User: The target is a reverse transcriptase-like protein from Terrabacteria group bacterium ANGP1.

Target sequence: MNAATLHAYVAAAEPASGRMGTGIVFTNAQGRPLRKIGRALPEGTNPGLAAFRGIVHALWTSRRLGCRRVVVHCQDREVVAQINGEDDVAEEYVGPYLEVRALLHAYRAARVEPGHQGRDDAHWLRVAHELANAAMDCEVDETVEDLPLWSTLVAERSTA

Starting minibinder sequence: SLSKEERERKKKEFLKELEKEKDPNIRSVLKKLAEKGGADSPEEKEIMRVGAKALKQYSPRLARFFAQFYDVRYN

Folding the sequences together gives this model.
Amino acid sequence: MNAATLHAYVAAAEPASGRMGTGIVFTNAQGRPLRKIGRALPEGTNPGLAAFRGIVHALWTSRRLGCRRVVVHCQDREVVAQINGEDDVAEEYVGPYLEVRALLHAYRAARVEPGHQGRDDAHWLRVAHELANAAMDCEVDETVEDLPLWSTLVAERSTA
Amino acid sequence: SLSKEERERKKKEFLKELEKEKDPNIRSVLKKLAEKGGADSPEEKEIMRVGAKALKQYSPRLARFFAQFYDVRYN
């Protein structure tokens, strides 16, 4: 795994409570957590759209930081398959699909993978899922936790 | 909105430009999408507007052809 690569673990919450949520955990290549995001989505958002939006959010966030290499791990295998050309893209997802493809091309190396490899993938996807669930119960639409390594990374990018 | 004749003309222009796209994934998805027809409902147009805006970041020229076919504005 490239030491400069950023990893994002994206999960969407099940629609048990009437709102969809997304959770994102960013790690460095060593698996150290950098940032955690939980976000409640508008009512009527379906699980596939929530996963797409979470992937867009992850790619946008790491692009704004100036990261050139990113791997997004997503629990929704059907969405990942659509992004990667392994399945036809449902018409309702064409907009966010194009958003994802455009963002991927903005990186030196970027890819989206199904989240099913290794113990670290399972752990961070579970944390992302918990963040998505917690976001549905919050009075605010988004919660963000910046861990110490995130602040260090941001400071380093600002001086480059 | 576009007349049927204008829509077909814009579709042909878009597909011709799309043939130049290097990413076979984007090329295949957009070709299948265009062959299904234009965007008529407000929901379909909003999806295509977001798509055009996203395409602008990647290929401004392709985004213009896409937006002309779907009759959307994408600033």

Advisor: All structures and binding effects here are computed estimates, untested by experiment.

User: Should I expect arginine in place of the binder's Leu33 to boost binding?

Advisor: Yes, a boost is predicted. Leucine, in the binder's second helix, rests against the target's Val94. Arginine instead forms a salt bridge with the target's Glu91, and that charge pairing probably explains the gain. This variant becomes the parent sequence.

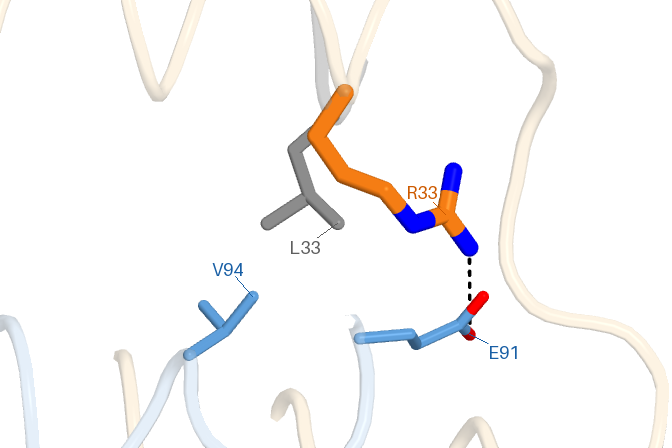
Arginine in place of Leu33 near Glu91 and Val94, with the old side chain gray, the new one orange and target residues blue. In every panel, a dashed line is a polar contact in that particular model; a bond that most other predictions lack is treated as absent in the text.

User: I'm worried that alanine in place of Ile26, isoleucine in place of Leu30 and alanine in place of Gly51 might wreck binding. Should I be?

Advisor: Yes, binding is predicted to worsen sharply. Ala26 keeps a backbone hydrogen bond to the target's Tyr97 but loses isoleucine's contact with Arg101. Ile30 still meets the target's Leu98, and Ala51, in the third helix, reaches Val94. Lost bulk at 26 may matter, but this trial cannot separate the mutations.

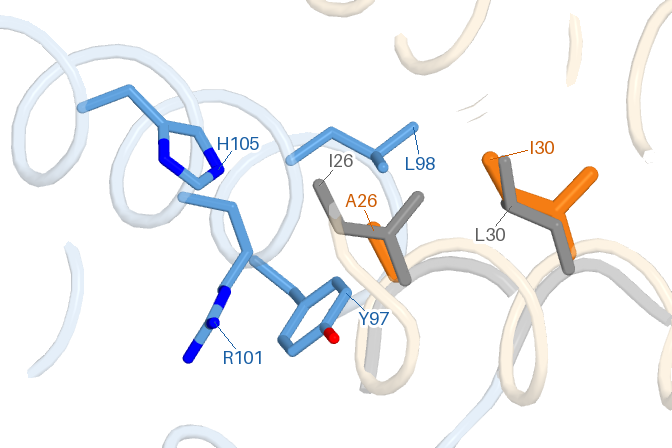
Alanine in place of Ile26 and isoleucine in place of Leu30, with the target's Tyr97, Leu98 and Arg101.

User: What would you expect from valine in place of Ile26?

Advisor: Expect weaker binding. Valine keeps both the backbone bond to the target's Tyr97 and the contact with Arg101, so the contacts offer no clear explanation. Being one carbon smaller, it may fit less snugly.

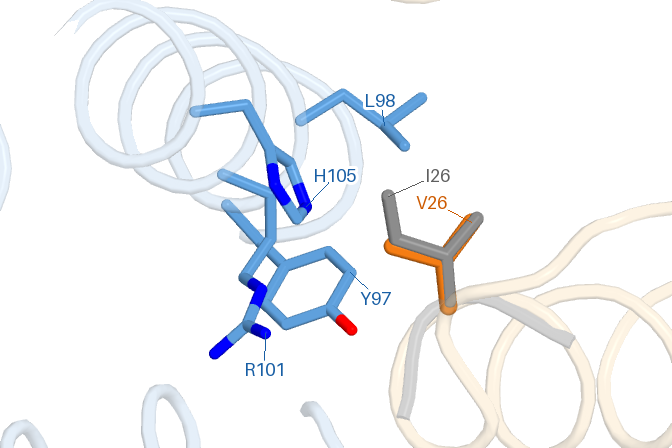
Valine in place of Ile26, with the target's Tyr97 and Arg101.

User: Is histidine in place of Leu30 a neutral change for binding?

Advisor: No, it is predicted to be very detrimental. Leucine lies against the target's Leu98, whereas with histidine no reliable bound arrangement emerges. A polar ring probably suits this hydrophobic spot poorly.

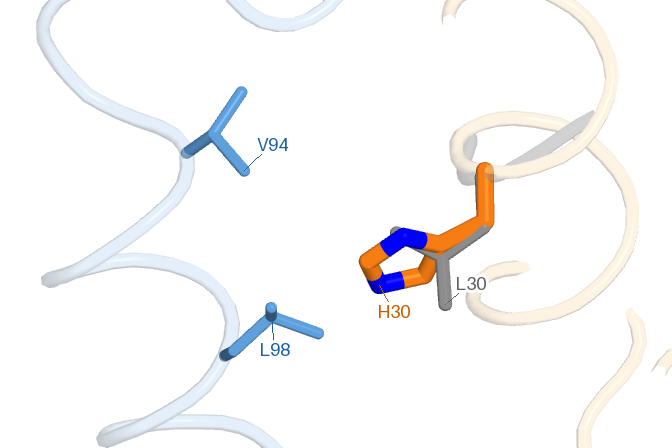
Histidine in place of Leu30, overlaid on the parent's pose near the target's Val94 and Leu98.

User: With tyrosine in place of Lys32, does the binder bind more or less avidly?

Advisor: Much less avidly, the predictions suggest. Lysine forms a salt bridge with the target's Asp88, while tyrosine finds no lasting partner. The binder's Asn25 also loses hydrogen bonds to the target's Ile83 and Tyr97. Leaving Asp88 unpartnered is a plausible cause.

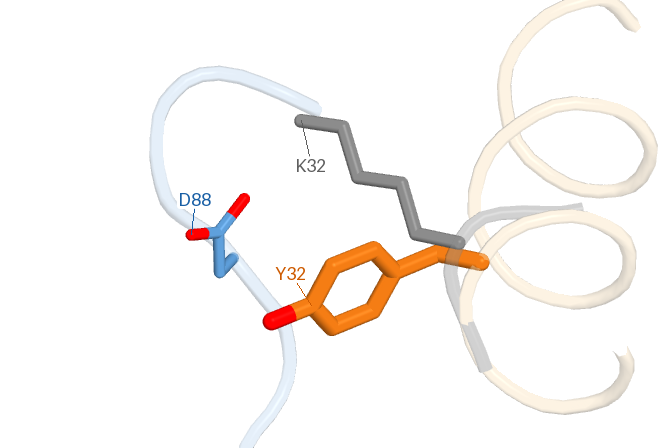
Tyrosine in place of Lys32, with the target's Asp88.

User: Is this binder improved by tyrosine in place of Ile47?

Advisor: It appears not; predicted binding hardly changes. Isoleucine, in the third helix, touches the target's Glu91, and the larger ring spans Glu91 and Glu92. The extra contact brings no evident benefit, so the parent sequence stays.

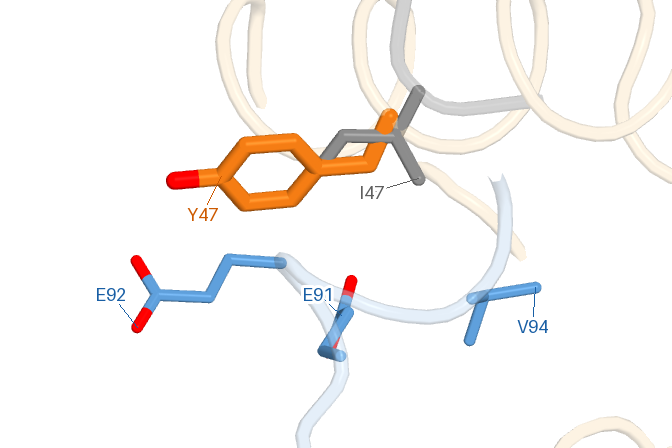
Tyrosine in place of Ile47, with the target's Glu91 and Glu92.

User: Should I expect arginine in place of Ile47 to boost binding?

Advisor: No, expect about the same binding. The contact moves from the target's Glu91 to Glu92, but no salt bridge forms. Placing a positive charge near acidic residues apparently isn't enough.

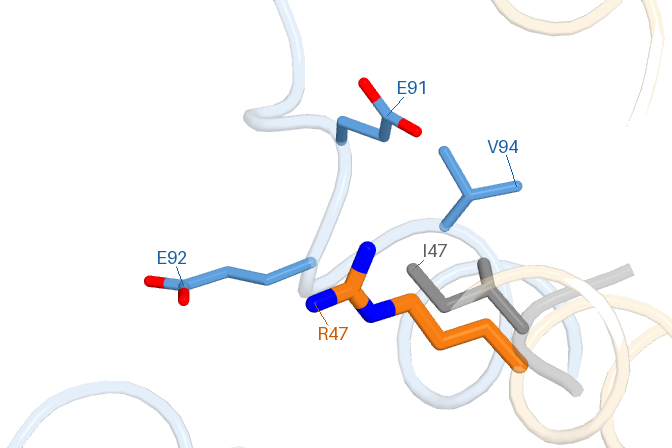
Arginine in place of Ile47, with the target's Glu91 and Glu92.

User: Should I worry about combining glutamine in place of Glu44, tyrosine in place of Ile47 and glutamate in place of Val50?

Advisor: No, together they are predicted to enhance binding. In the third helix, Glu44 sits close to the like-charged Glu91 of the target; neutral glutamine lies against it and makes a hydrogen bond. Tyr47 spans Glu91 and Glu92, and Glu50, like valine, only grazes the target's Gly95. Relieving repulsion is an appealing explanation, since Tyr47 alone changes little, but Gln44 is not tested separately. All three mutations enter the parent sequence.

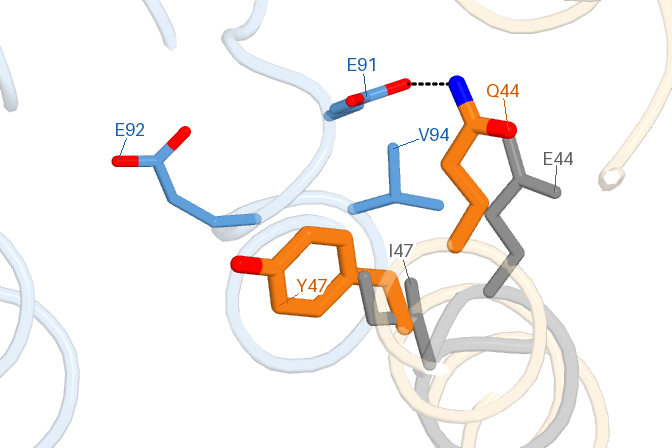
Tyrosine in place of Ile47 and glutamine in place of Glu44, with the target's Glu91 and Glu92.

User: What would you expect from valine in place of Tyr58?

Advisor: Expect roughly unchanged binding. Tyrosine, further along the third helix, touches the target's Ala102 and His105, while valine reaches only Ala102. The binder's Ile26 and Ala54 gain contacts with Leu98 and Gly95 respectively, which may compensate.

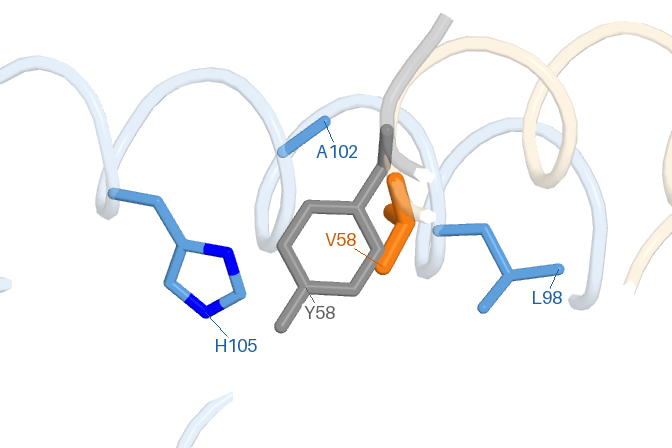
Valine in place of Tyr58, with the target's Ala102 and His105.

User: Is histidine in place of Asn25 a neutral change?

Advisor: Yes, it is predicted to be about neutral. Asparagine, in the second helix, hydrogen bonds to the target's Tyr97 and the backbone of Ile83 and Asn84. Histidine keeps only a bond from its own backbone to Tyr97 and the contact with Arg101. Asparagine's side-chain bonds therefore look dispensable here.

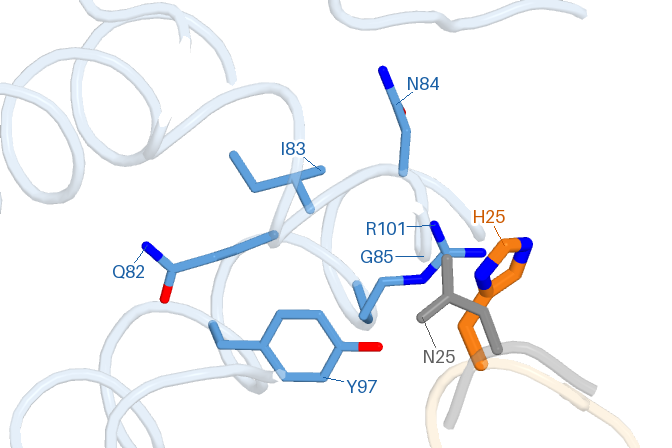
Histidine in place of Asn25, with the target's Ile83, Asn84, Tyr97 and Arg101.

User: With histidine in place of Lys32, glutamine in place of Arg33 and tyrosine in place of Glu50, is binding more or less avid?

Advisor: Apparently neither; predicted binding holds steady. Both salt bridges go, but His32 hydrogen bonds to the target's Asp88, and Gln33 bonds to the Val89 backbone while touching Val94. Tyr50 lies across the target's Gly95, Pro96 and Glu99, hydrogen bonding to the last. These gains may offset the losses, though their separate effects are unknown.

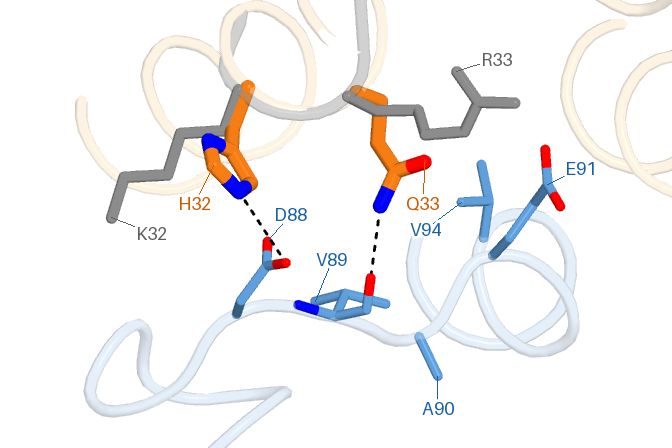
Glutamine in place of Arg33 and histidine in place of Lys32, with the target's Asp88, Val89, Glu91 and Val94.

User: Is the binder improved by tyrosine in place of Arg33, isoleucine in place of Gln44 and phenylalanine in place of Tyr47?

Advisor: It appears not; predicted binding falls steeply. Tyr33 and Ile44 make no stable contact with the target, and Phe47 leaves Glu91 and Glu92 for Gly95. The binder shifts position, and its Lys36 pairs with Glu91 instead. Making the side chains around this acidic patch more hydrophobic probably hurts, but no single mutation can be blamed.

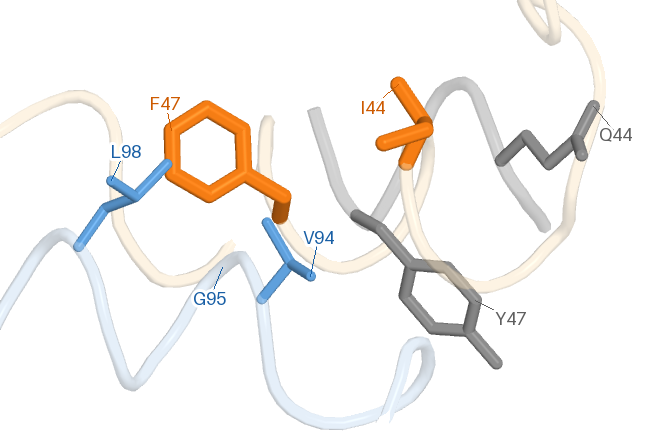
Phenylalanine in place of Tyr47 and isoleucine in place of Gln44, with the parent overlaid on the new pose near the target's Val94, Gly95 and Leu98.

User: Should I expect leucine in place of Tyr58 to boost binding?

Advisor: No, expect little change. Leucine preserves tyrosine's contacts with the target's Ala102 and His105. Together with the valine trial, this suggests that an aromatic ring is unnecessary here.

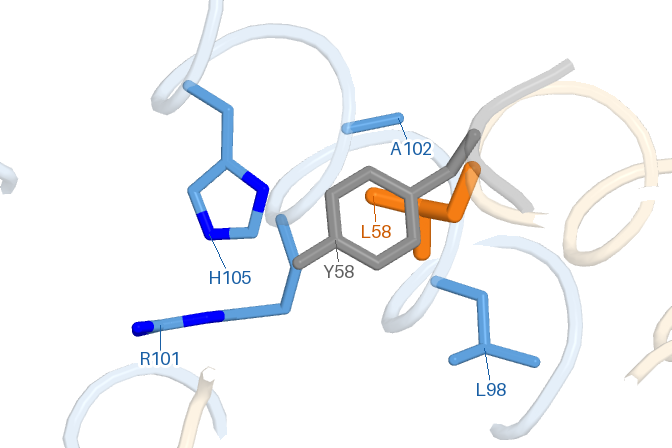
Leucine in place of Tyr58, with the target's Ala102 and His105.

User: I'm worried histidine in place of Arg33 might wreck binding. Should I be?

Advisor: No, it is predicted to leave binding much as it is. The salt bridge to the target's Glu91 disappears, but histidine touches Glu91 and Val94 and hydrogen bonds to the Val89 backbone. Those contacts seem an adequate substitute.

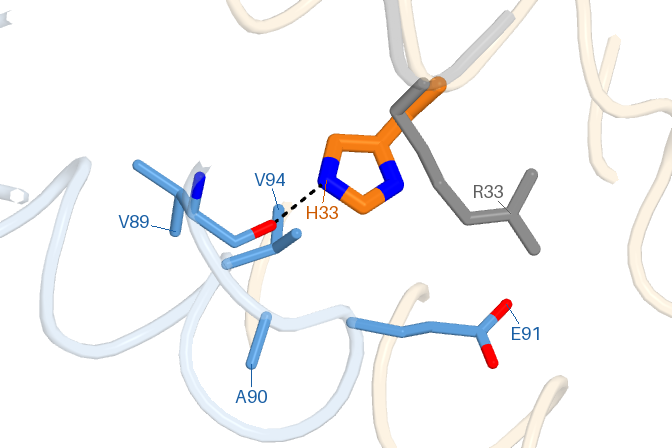
Histidine in place of Arg33, with the target's Val89, Glu91 and Val94.

User: What would you expect from serine in place of Ala54?

Advisor: Expect similar binding. Serine keeps alanine's contacts with the target's Leu98 and Glu99 and adds a hydrogen bond to the Gly95 backbone. The cost of taking a hydroxyl out of water may cancel that bond's benefit.

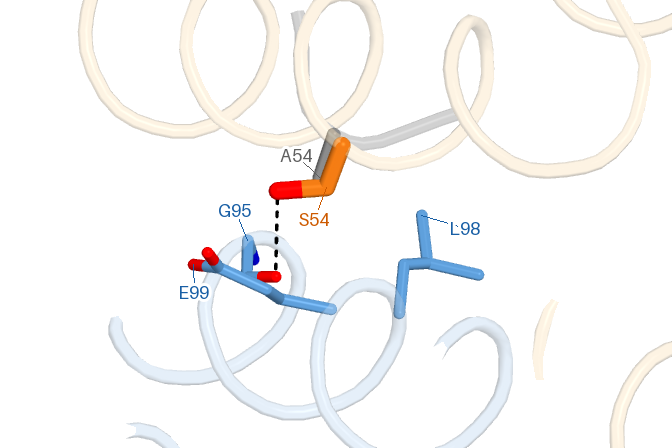
Serine in place of Ala54, with the target's Gly95, Leu98 and Glu99.

User: Is it neutral to combine histidine in place of Asn25, leucine in place of Arg33 and alanine in place of Gly51?

Advisor: Yes, the predicted effect is about neutral. His25 again gives up asparagine's side-chain bonds, Leu33 trades the target's Glu91 for Val94, and the binder's Gln44 loses its bond to Glu91. Ala51 settles against Val94, which glycine only brushes. Added hydrophobic contact may compensate, although the contacts don't fully explain why losing Arg33 costs so little.

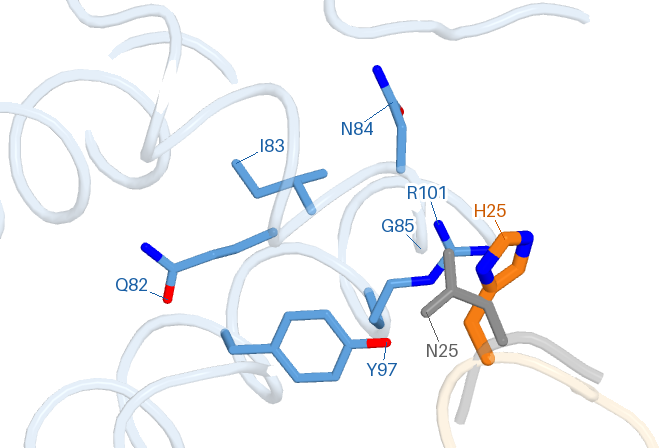
Histidine in place of Asn25, with the target's Ile83, Asn84, Tyr97 and Arg101.

User: With methionine in place of Tyr47, does the binder bind more or less avidly?

Advisor: Less avidly, according to the predictions. Tyrosine covers the target's Glu91 and Glu92, while methionine touches only Glu92. Arginine does the same without penalty in the earlier parent sequence, so the lost contact is at best a partial explanation. Tyr47 stays.

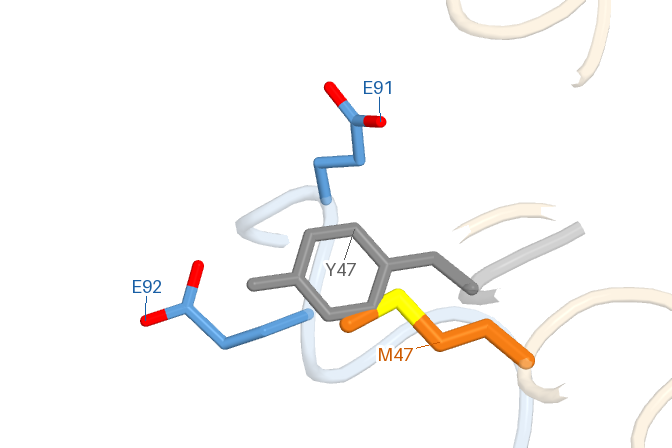
Methionine in place of Tyr47, with the target's Glu91 and Glu92.

User: Which design comes out best overall?

Advisor: The one carrying Arg33, Gln44, Tyr47 and Glu50, which is predicted to bind far better than the starting binder.

Final sequence: SLSKEERERKKKEFLKELEKEKDPNIRSVLKKRAEKGGADSPEQKEYMREGAKALKQYSPRLARFFAQFYDVRYN

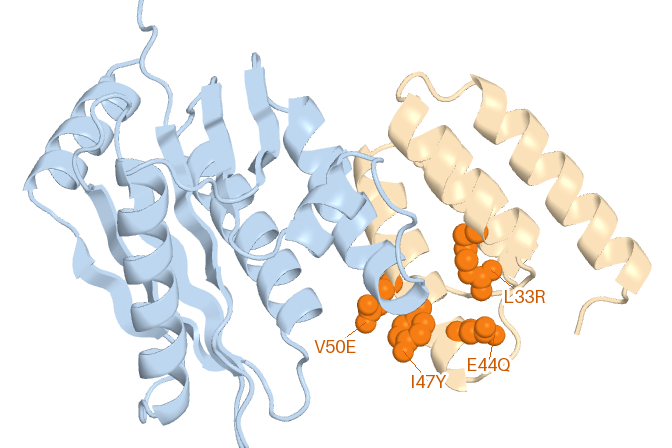
The final complex, with the target pale blue, the binder pale orange and side chains that differ from the start as orange spheres.

User: What does this target want from a binder?

Advisor: The predictions favor hydrophobic side chains against the target's Tyr97, Leu98 and Arg101, with polar partners on either side. The binder's Ile26 and Leu30 look especially sensitive, so avoid shrinking the first or putting a polar ring at the second. Its Val29 and Leu55 add hydrophobic contact, and its Asp23 pairs with Arg101 and His105, though none of these three is varied.

At the target's acidic patch, the predictions favor a partner for Asp88 at binder position 32, such as lysine, and arginine or histidine at 33. Neutral, polar Gln44 alongside Tyr47 suits Glu91 and Glu92. Binder positions 25, 54 and 58 tolerate the substitutions tried. Avoid tyrosine at 32, methionine at 47 and, more tentatively, a negative charge at 44 or several hydrophobic replacements around Glu91 at once.